Biochemist: A tryptophan sits on one strand of our target, a single-stranded DNA-binding protein from Eggerthellaceae. The target sequence is: MKQFTMDGWVTGGRLDRRKTATGREVVSFGFNSPSNRKNGQTGEWESVPQFFDCEYWSRSDRDFRVDLIAPSARLVLCGEPKYEEWQAKDGSKRSKVVFAVRELWAVEQRSRQQPQPAEDGGVYDKDIPF

The starting minibinder is: DSYGRLLIQFLLKNGARVVLVDSDDLEVLRRQAEEFLRDFEIIIAGEEDNELTYLVRTDEGLAMIIFEREDGKVYASAEPVDQ

A model of the two together, with the target as the first chain:
């Protein structure tokens, strides 16, 4: 059994919504589900960004959950990880784990100022096909 | 279903509420609440014009699960009950 649950924020730089040849919608998106870590120097807890590649397949033509996946939206996600491999243009084999979302819920924001998630940056946004 | 348990744990820990459905139809609300709580022991159920309230037993004790309609949406939230 493979299962994940995480809460966090949709990142804006990797959101892609498309229809397949069969007419189903799929949303590919980046997701920041921060961890808390105790700083060994100060003794204080700090939030550490954790970025994940997620996808959601619509359940129907009018699946309202597709519209919940928007930049900076706070969601709770449940589903399973899946492993994907491909060959890059330079011939090298690449792989990643994609988090296949089965359930999602939008968290209501309590403040007018919404926390903006950190943008996906660094290693995996340049080398990962989307 | 196990996803209902995980969402309830999140709601209890964070004191947040989530959009459950994008509809304020009471029939839809009742159906979603029943599906959501399928895996829980319901001790008390209450209904008012704009909300359904359930006292349930969880692995961590009693919890009050609240489904509210507001502004064309249905929200879910949860609170621990000290008993």
């Amino acid at each position: 059994m493979k299962q994940f649950t995480m809460d966090g924020w949709v990142t804006g730089g990797r959101l892609d919504r498309r229809k397949t040849a069969t007419g189903r919608e799929v949303v590919s998106f980046g997701f920041n589900s921060p961890s808390n870590r105790k700083n060994g120097q100060t003794g204080e807890w700090e939030s550490v960004p954790q970025f994940f590649d997620c996808e959601y397949w619509s359940r129907s033509d009018r699946d309202f959950r597709v519209d919940l996946i928007a930049p900076s939206a706070r969601l709770v996600l449940c589903g399973e990880p899946k492993y994907e491999e491909w060959q890059a243009k330079d011939g090298s084999k690449r792989s990643k784990v994609v988090f296949a979302v089965r359930e999602l819920w939008a968290v209501e924001q309590r403040s007018r100022q919404q926390p903006q998630p950190a943008e996906d940056g660094g290693v995996y946004d340049k080398d990962i096909p989307f | 279903d196990s996803y209902g348990r995980l969402l309830i744990q999140f709601l209890l820990k964070n004191g947040a509420r989530v959009v459950l459905v994008d509809s304020d139809d009471l029939e839809v609300l009742r159906r979603q609440a029943e599906e959501f709580l399928r895996d829980f022991e319901i001790i008390i159920a209450g209904e008012e014009d704009n909300e359904l309230t359930y006292l349930v037993r969880t692995d961590e004790g009693l919890a009050m699960i609240i489904f509210e309609r507001e502004d064309g949406k249905v929200y879910a939230s949860a609170e621990p009950v000290d008993q």

How do they meet?

Structural biologist: Every structure and binding outcome here comes from a prediction model, with nothing measured. The binder's first helix lies across the target's sheet, with Leu7 against that tryptophan, Trp105, and neighbouring Val76. The binder's first strand pairs with the target's backbone at Ala106 and Glu108. This design is our first reference.

Biochemist: What happens with A16N, R17M and V19F in that strand?

Structural biologist: Predicted binding is about the same, so the reference stays. The binder shifts, Asn16 rests on target Val107, and Phe19 reaches target Phe64 and Leu68. Met17 keeps the backbone hydrogen bond to target Glu108 but loses arginine's salt bridge. Gains and losses may cancel.

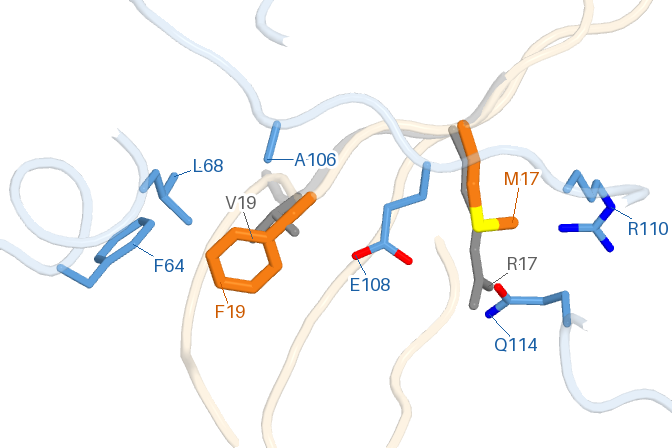
R17M and V19F near target Phe64, Leu68 and Glu108, with the old binder overlaid on the new placement, old side chains gray, new ones orange and target residues blue. Dashes in these pictures mark polar contacts in a single prediction; a bond that most other predictions lack is treated as absent in the text.

Biochemist: And L6A, L7F and A16R?

Structural biologist: That variant is less likely to bind, by the model, and has no reliable placement. Binder Leu6 touched target Thr5, and Ala16 grazed target Val107. Phenylalanine may fit Leu7's spot poorly, but the swaps can't be separated.

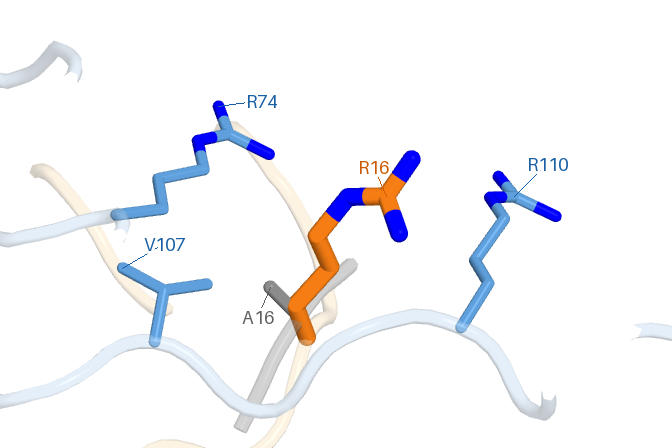
A16R beside target Arg74, Val107 and Arg110.

Biochemist: How about L7M with Y75A?

Structural biologist: The pair is predicted to impair binding. The complex becomes uncertain, so I can only say what is removed: a branched leucine against target Val76 and Trp105, and a tyrosine ring against target Glu108.

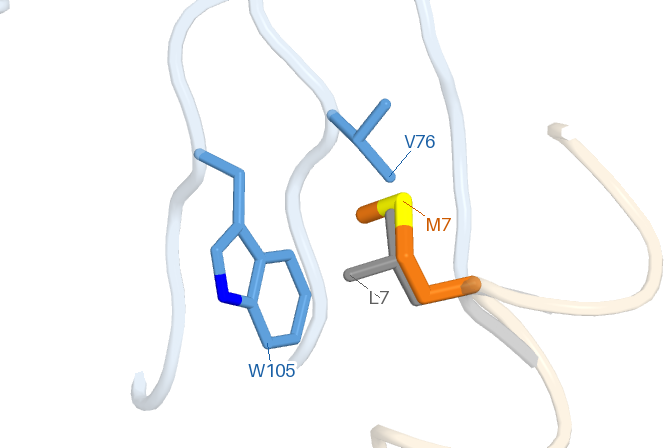
L7M by target Val76 and Trp105, with the variant overlaid on the earlier placement.

Biochemist: What about S2M with L6A?

Structural biologist: The modelled interaction gets stronger, and this becomes the reference. Binder Ser2, in the opening loop, only brushed target Gln3, whereas the longer methionine lies against both Gln3 and Met1. Binder Ala6 still reaches target Thr5, so a small side chain seems sufficient there.

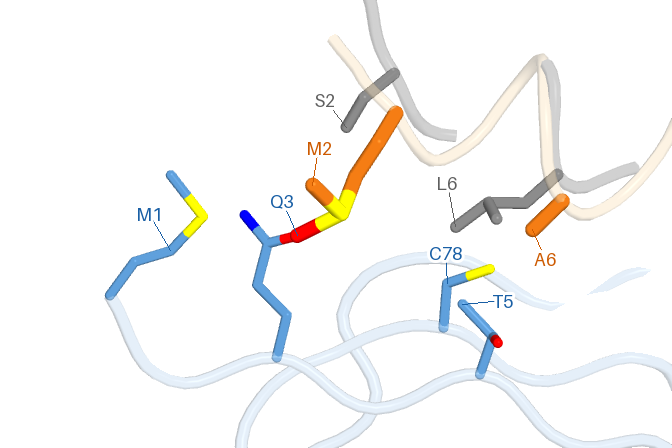
S2M and L6A near target Met1, Gln3, Thr5 and Cys78.

Biochemist: Suppose we make L7I, F10L and V18I.

Structural biologist: It is predicted to bind much more weakly, with no dependable arrangement. The original binder residues together cover the target's hydrophobic patch of Val76, Trp105 and Val107. All the replacements are hydrophobic too, which suggests that shape matters.

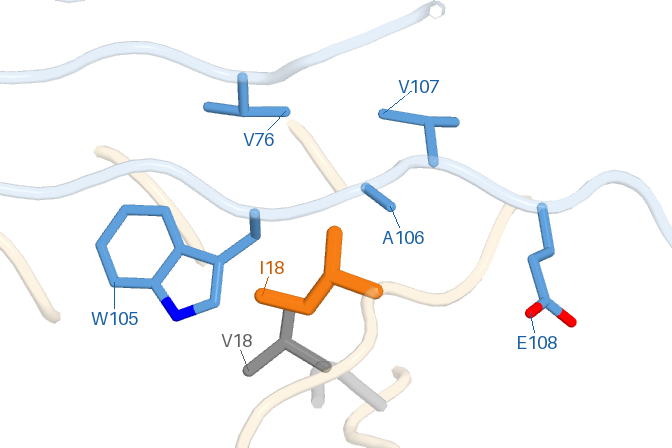
V18I facing target Val76, Trp105 and Val107.

Biochemist: What do G4N and D22I do?

Structural biologist: The predicted effect is strongly positive, and both join the reference. Binder Gly4 had no steady contact, and Asn4 just skims target Trp105. Ile22 replaces a charged aspartate against target Phe64, plausibly a better partner for an aromatic ring. Binder Val21 now meets Phe64 too, while binder Lys73 gains a salt bridge and Tyr75 a hydrogen bond to target Glu108.

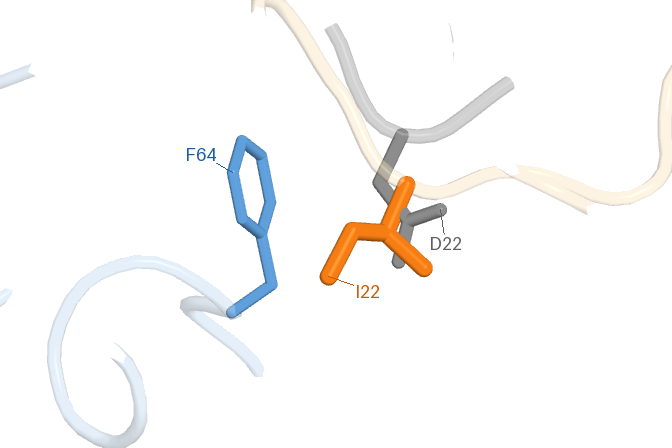
D22I next to target Phe64.

Biochemist: Then L7V with K13R?

Structural biologist: The modelled interaction weakens. The shorter Val7 keeps target Trp105 but loses Val76, and binder position 13 makes no lasting contact either way. That gap probably outweighs a new hydrogen bond from binder Ser77 to target Arg110.

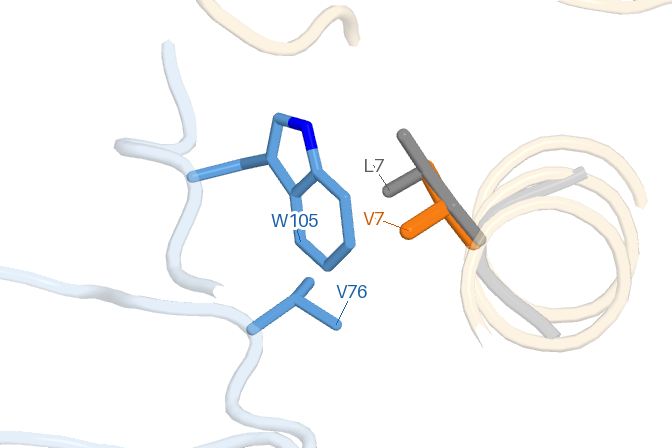
L7V with target Val76 and Trp105.

Biochemist: And I22A with A78H?

Structural biologist: This one is far less likely to bind, by the model. Ala22 still touches target Phe64, but binder Val21 no longer does. His78, in the binder's fifth strand, loses alanine's backbone hydrogen bond to target Arg110, and binder Lys73 loses its salt bridge. Either swap could be responsible.

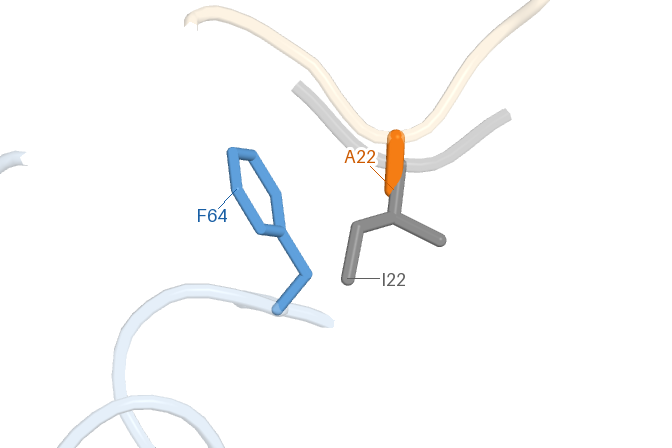
I22A beside target Phe64.

Biochemist: What if those positions get I22F and A78W?

Structural biologist: Predicted binding is much weaker, and the model can't settle on a complex. The larger rings might crowd target Phe64 and Arg110, though I have no new contacts to check that against.

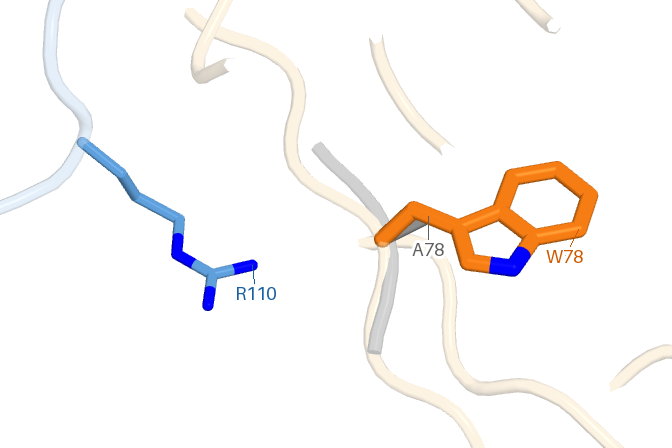
A78W near target Arg110, with the variant overlaid on the earlier placement.

Biochemist: In the first helix, what about A6S and L7Y?

Structural biologist: They are predicted to impair binding severely, leaving the placement unclear. Both add hydroxyl groups, by target Thr5 and by Val76 and Trp105 respectively. Burying a hydroxyl without a partner is generally costly, and tyrosine also needs more room.

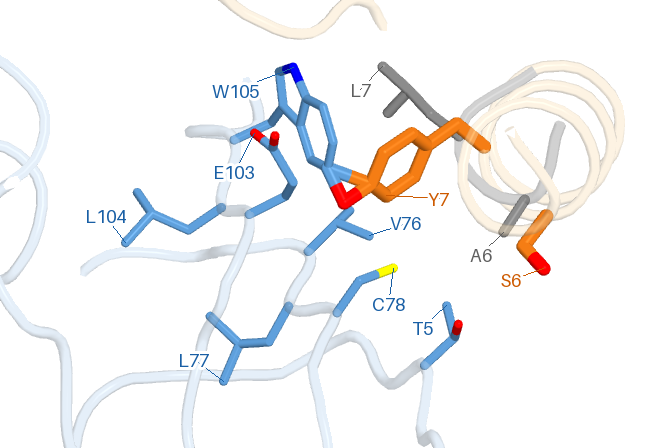
A6S and L7Y near target Thr5, Val76 and Trp105.

Biochemist: How do F10H, R17G and A78E fare?

Structural biologist: The predicted effect is strongly negative, with no trustworthy structure. Binder Phe10 lay against target Asp7, Arg74, Val76 and Val107, and histidine is more polar. Glycine at 17 could also loosen the strand that pairs with target Glu108, while Glu78 adds charge near target Arg110.

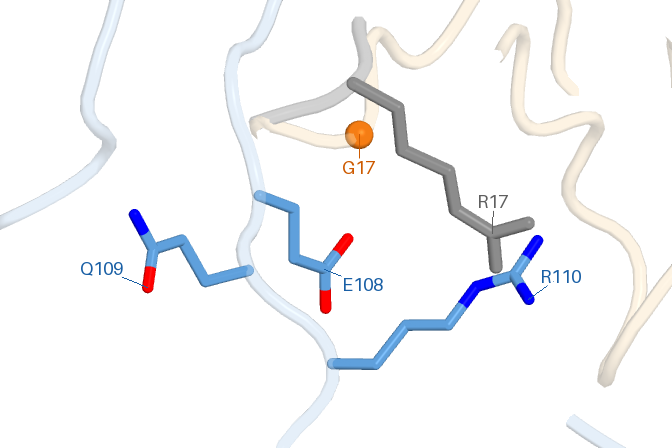
R17G alongside target Glu108, Gln109 and Arg110.

Biochemist: Take A6L, V19T and K73N.

Structural biologist: The modelled interaction gets far weaker, although Leu6 adds a contact with target Cys78. Thr19 keeps its backbone bond to target Ala106 but stops nestling against Ala106 and Glu108. Asn73 gives up the salt bridge to Glu108, and binder Tyr75 loses its hydrogen bond there. Those losses may add up.

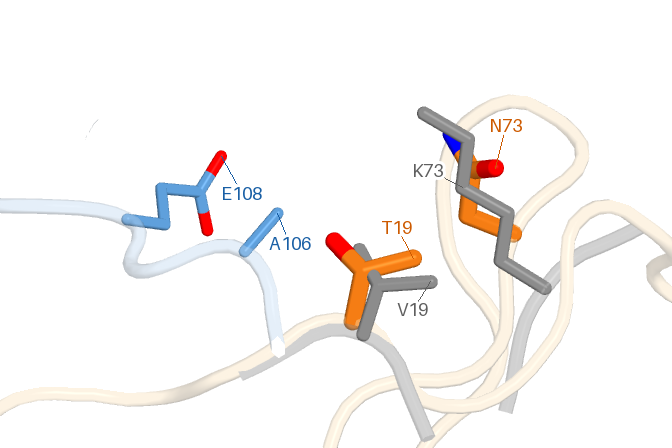
V19T and K73N by target Ala106 and Glu108.

Biochemist: And F10L, G15V and A78L?

Structural biologist: That variant is predicted to bind far more weakly and can't be placed with confidence. Leucine removes the ring over target Val76 and Val107. Valine may also strain the binder's loop at Gly15, near target Gln109, and Leu78 adds bulk by target Arg110.

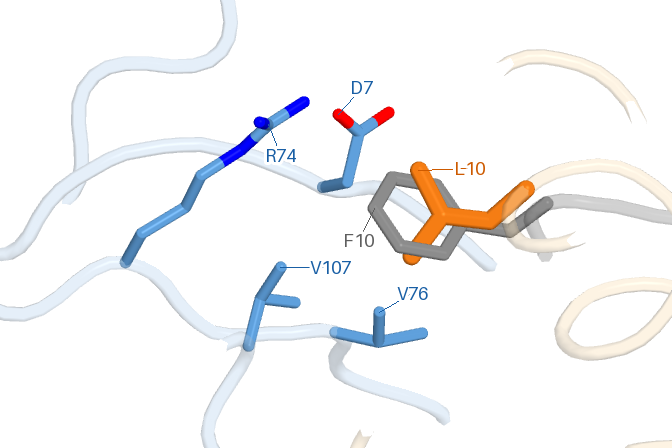
F10L facing target Asp7, Arg74, Val76 and Val107.

Biochemist: What comes of Q9R, A33I and V74I?

Structural biologist: They are predicted to improve binding, giving a new reference. None of these binder positions, in the first two helices and fifth strand, steadily touches the target before or after. The binder shifts and even loses the Lys73 salt bridge and Tyr75 hydrogen bond to target Glu108, so the contacts don't explain the gain.

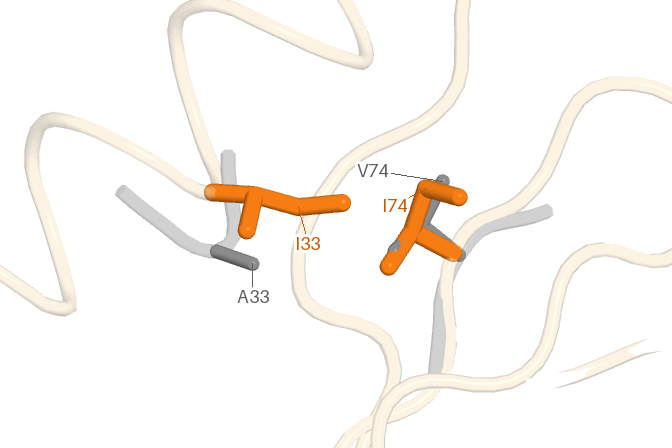
A33I and V74I, with no target residue close enough to draw.

Biochemist: What about F10T with A16Y?

Structural biologist: By the model, it is about as likely to bind, and the reference stands. Of Phe10's target contacts, Thr10 keeps only Val76. But Tyr16 hydrogen-bonds to target Asp7 and covers Arg74, Val76 and Val107, apparently standing in for the lost ring. The binder shifts and gains salt bridges from its Glu51 and Glu79 to target Arg112 and Arg110.

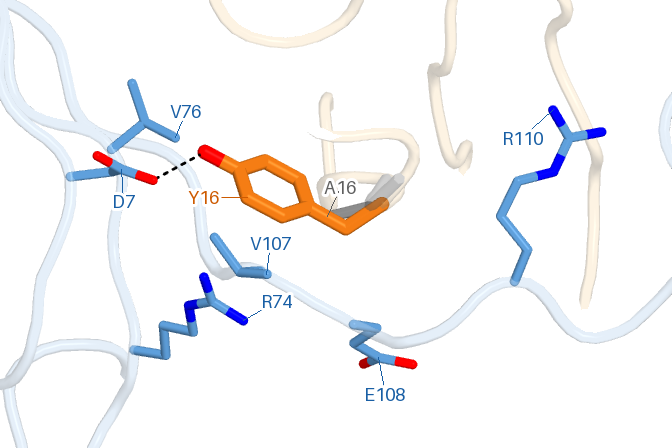
A16Y near target Asp7, Arg74, Val76 and Val107, with the old binder overlaid on the new placement.

Biochemist: And D1E with L7F?

Structural biologist: Binding is predicted to be much weaker, with no clear docking. Binder Asp1 had no steady contact, so I suspect the phenylalanine fits badly against target Val76 and Trp105.

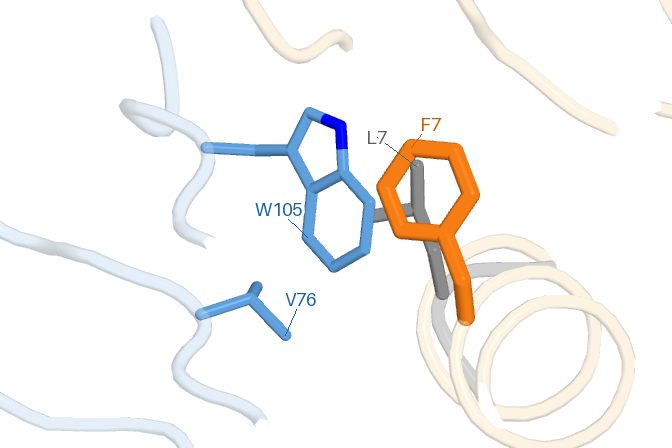
L7F by target Val76 and Trp105.

Biochemist: How about L7S with Y75E?

Structural biologist: The predicted effect is heavily negative, and the arrangement is again uncertain. Serine would leave the target's hydrophobic patch poorly covered, and Glu75 would put negative charge beside target Glu108.

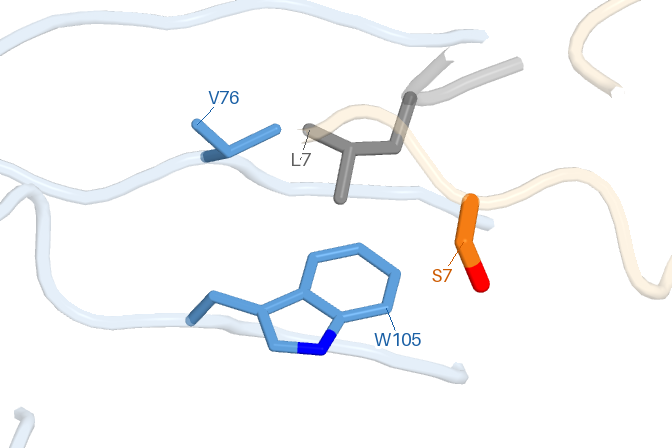
L7S near target Val76 and Trp105.

Biochemist: Consider L7V, L20K and V21F.

Structural biologist: It is much less likely to bind, by the model, which finds no convincing placement. Besides shortening Leu7, it puts a charge where binder Leu20 grazed target Phe64, Arg65 and Trp105, and a bulky ring where Val21 met Phe64. Any of these could contribute.

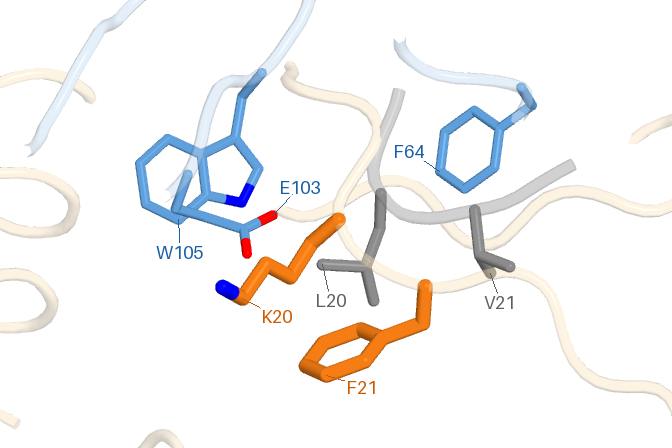
L20K and V21F near target Phe64, Glu103 and Trp105.

Biochemist: And V18Y with L20M?

Structural biologist: The modelled interaction weakens greatly. Tyr18 keeps target Val107 and reaches Val76, but loses Trp105 and Ala106, while Met20 settles against Trp105. The binder shifts, its Leu7 leaves Val76, and its Arg17 loses the salt bridge to Glu108. The tyrosine may be too large for this spot.

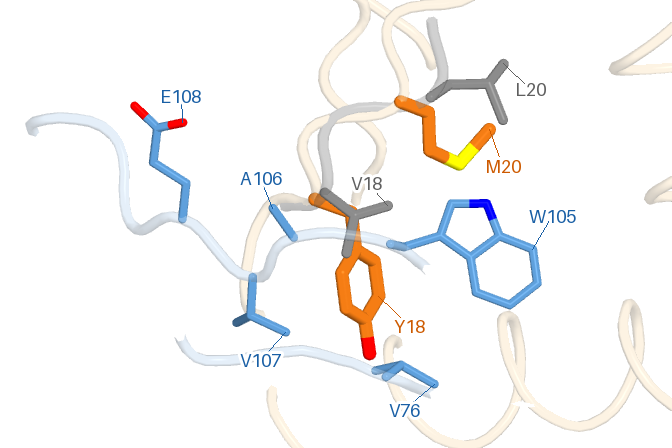
V18Y and L20M by target Val76, Trp105 and Val107.

Biochemist: Which design comes out best overall?

Structural biologist: The one carrying S2M, G4N, L6A, Q9R, D22I, A33I and V74I. It is predicted to bind far more tightly than the start, with a confidently modelled interface. Its sequence is: DMYNRALIRFLLKNGARVVLVISDDLEVLRRQIEEFLRDFEIIIAGEEDNELTYLVRTDEGLAMIIFEREDGKIYASAEPVDQ

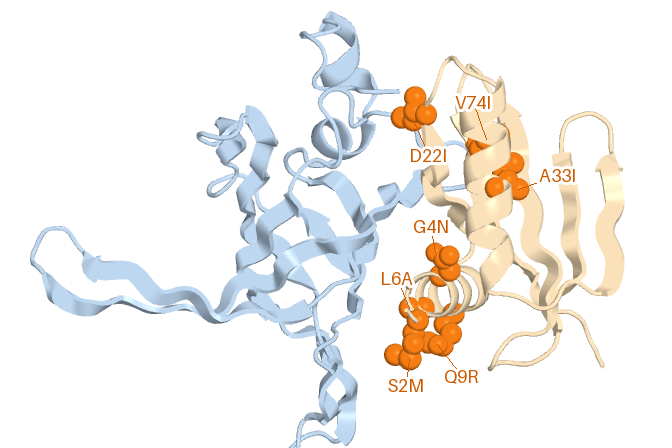
The final complex, with the target pale blue, the binder pale orange and side chains that differ from the start as orange spheres.

Biochemist: So what does this target want?

Structural biologist: The predictions favor close hydrophobic cover of target Val76, Trp105 and Val107: leucine at binder position 7, valine at 18, and an aromatic ring from Phe10, or possibly Tyr16 instead. Every variant replacing Leu7 fares worse, though always with other swaps alongside.

They also favor pairing binder Arg17 and Val19 with the backbone of target Glu108 and Ala106, with Tyr75 against Glu108. At the edges, they prefer binder Val21 and Ile22 against target Phe64, Met2 by target Gln3, and a small Ala6 by target Thr5. They disfavor variants that reshape or add polarity to the central hydrophobic contacts without compensation, put acid at binder position 75, or add bulk at 78.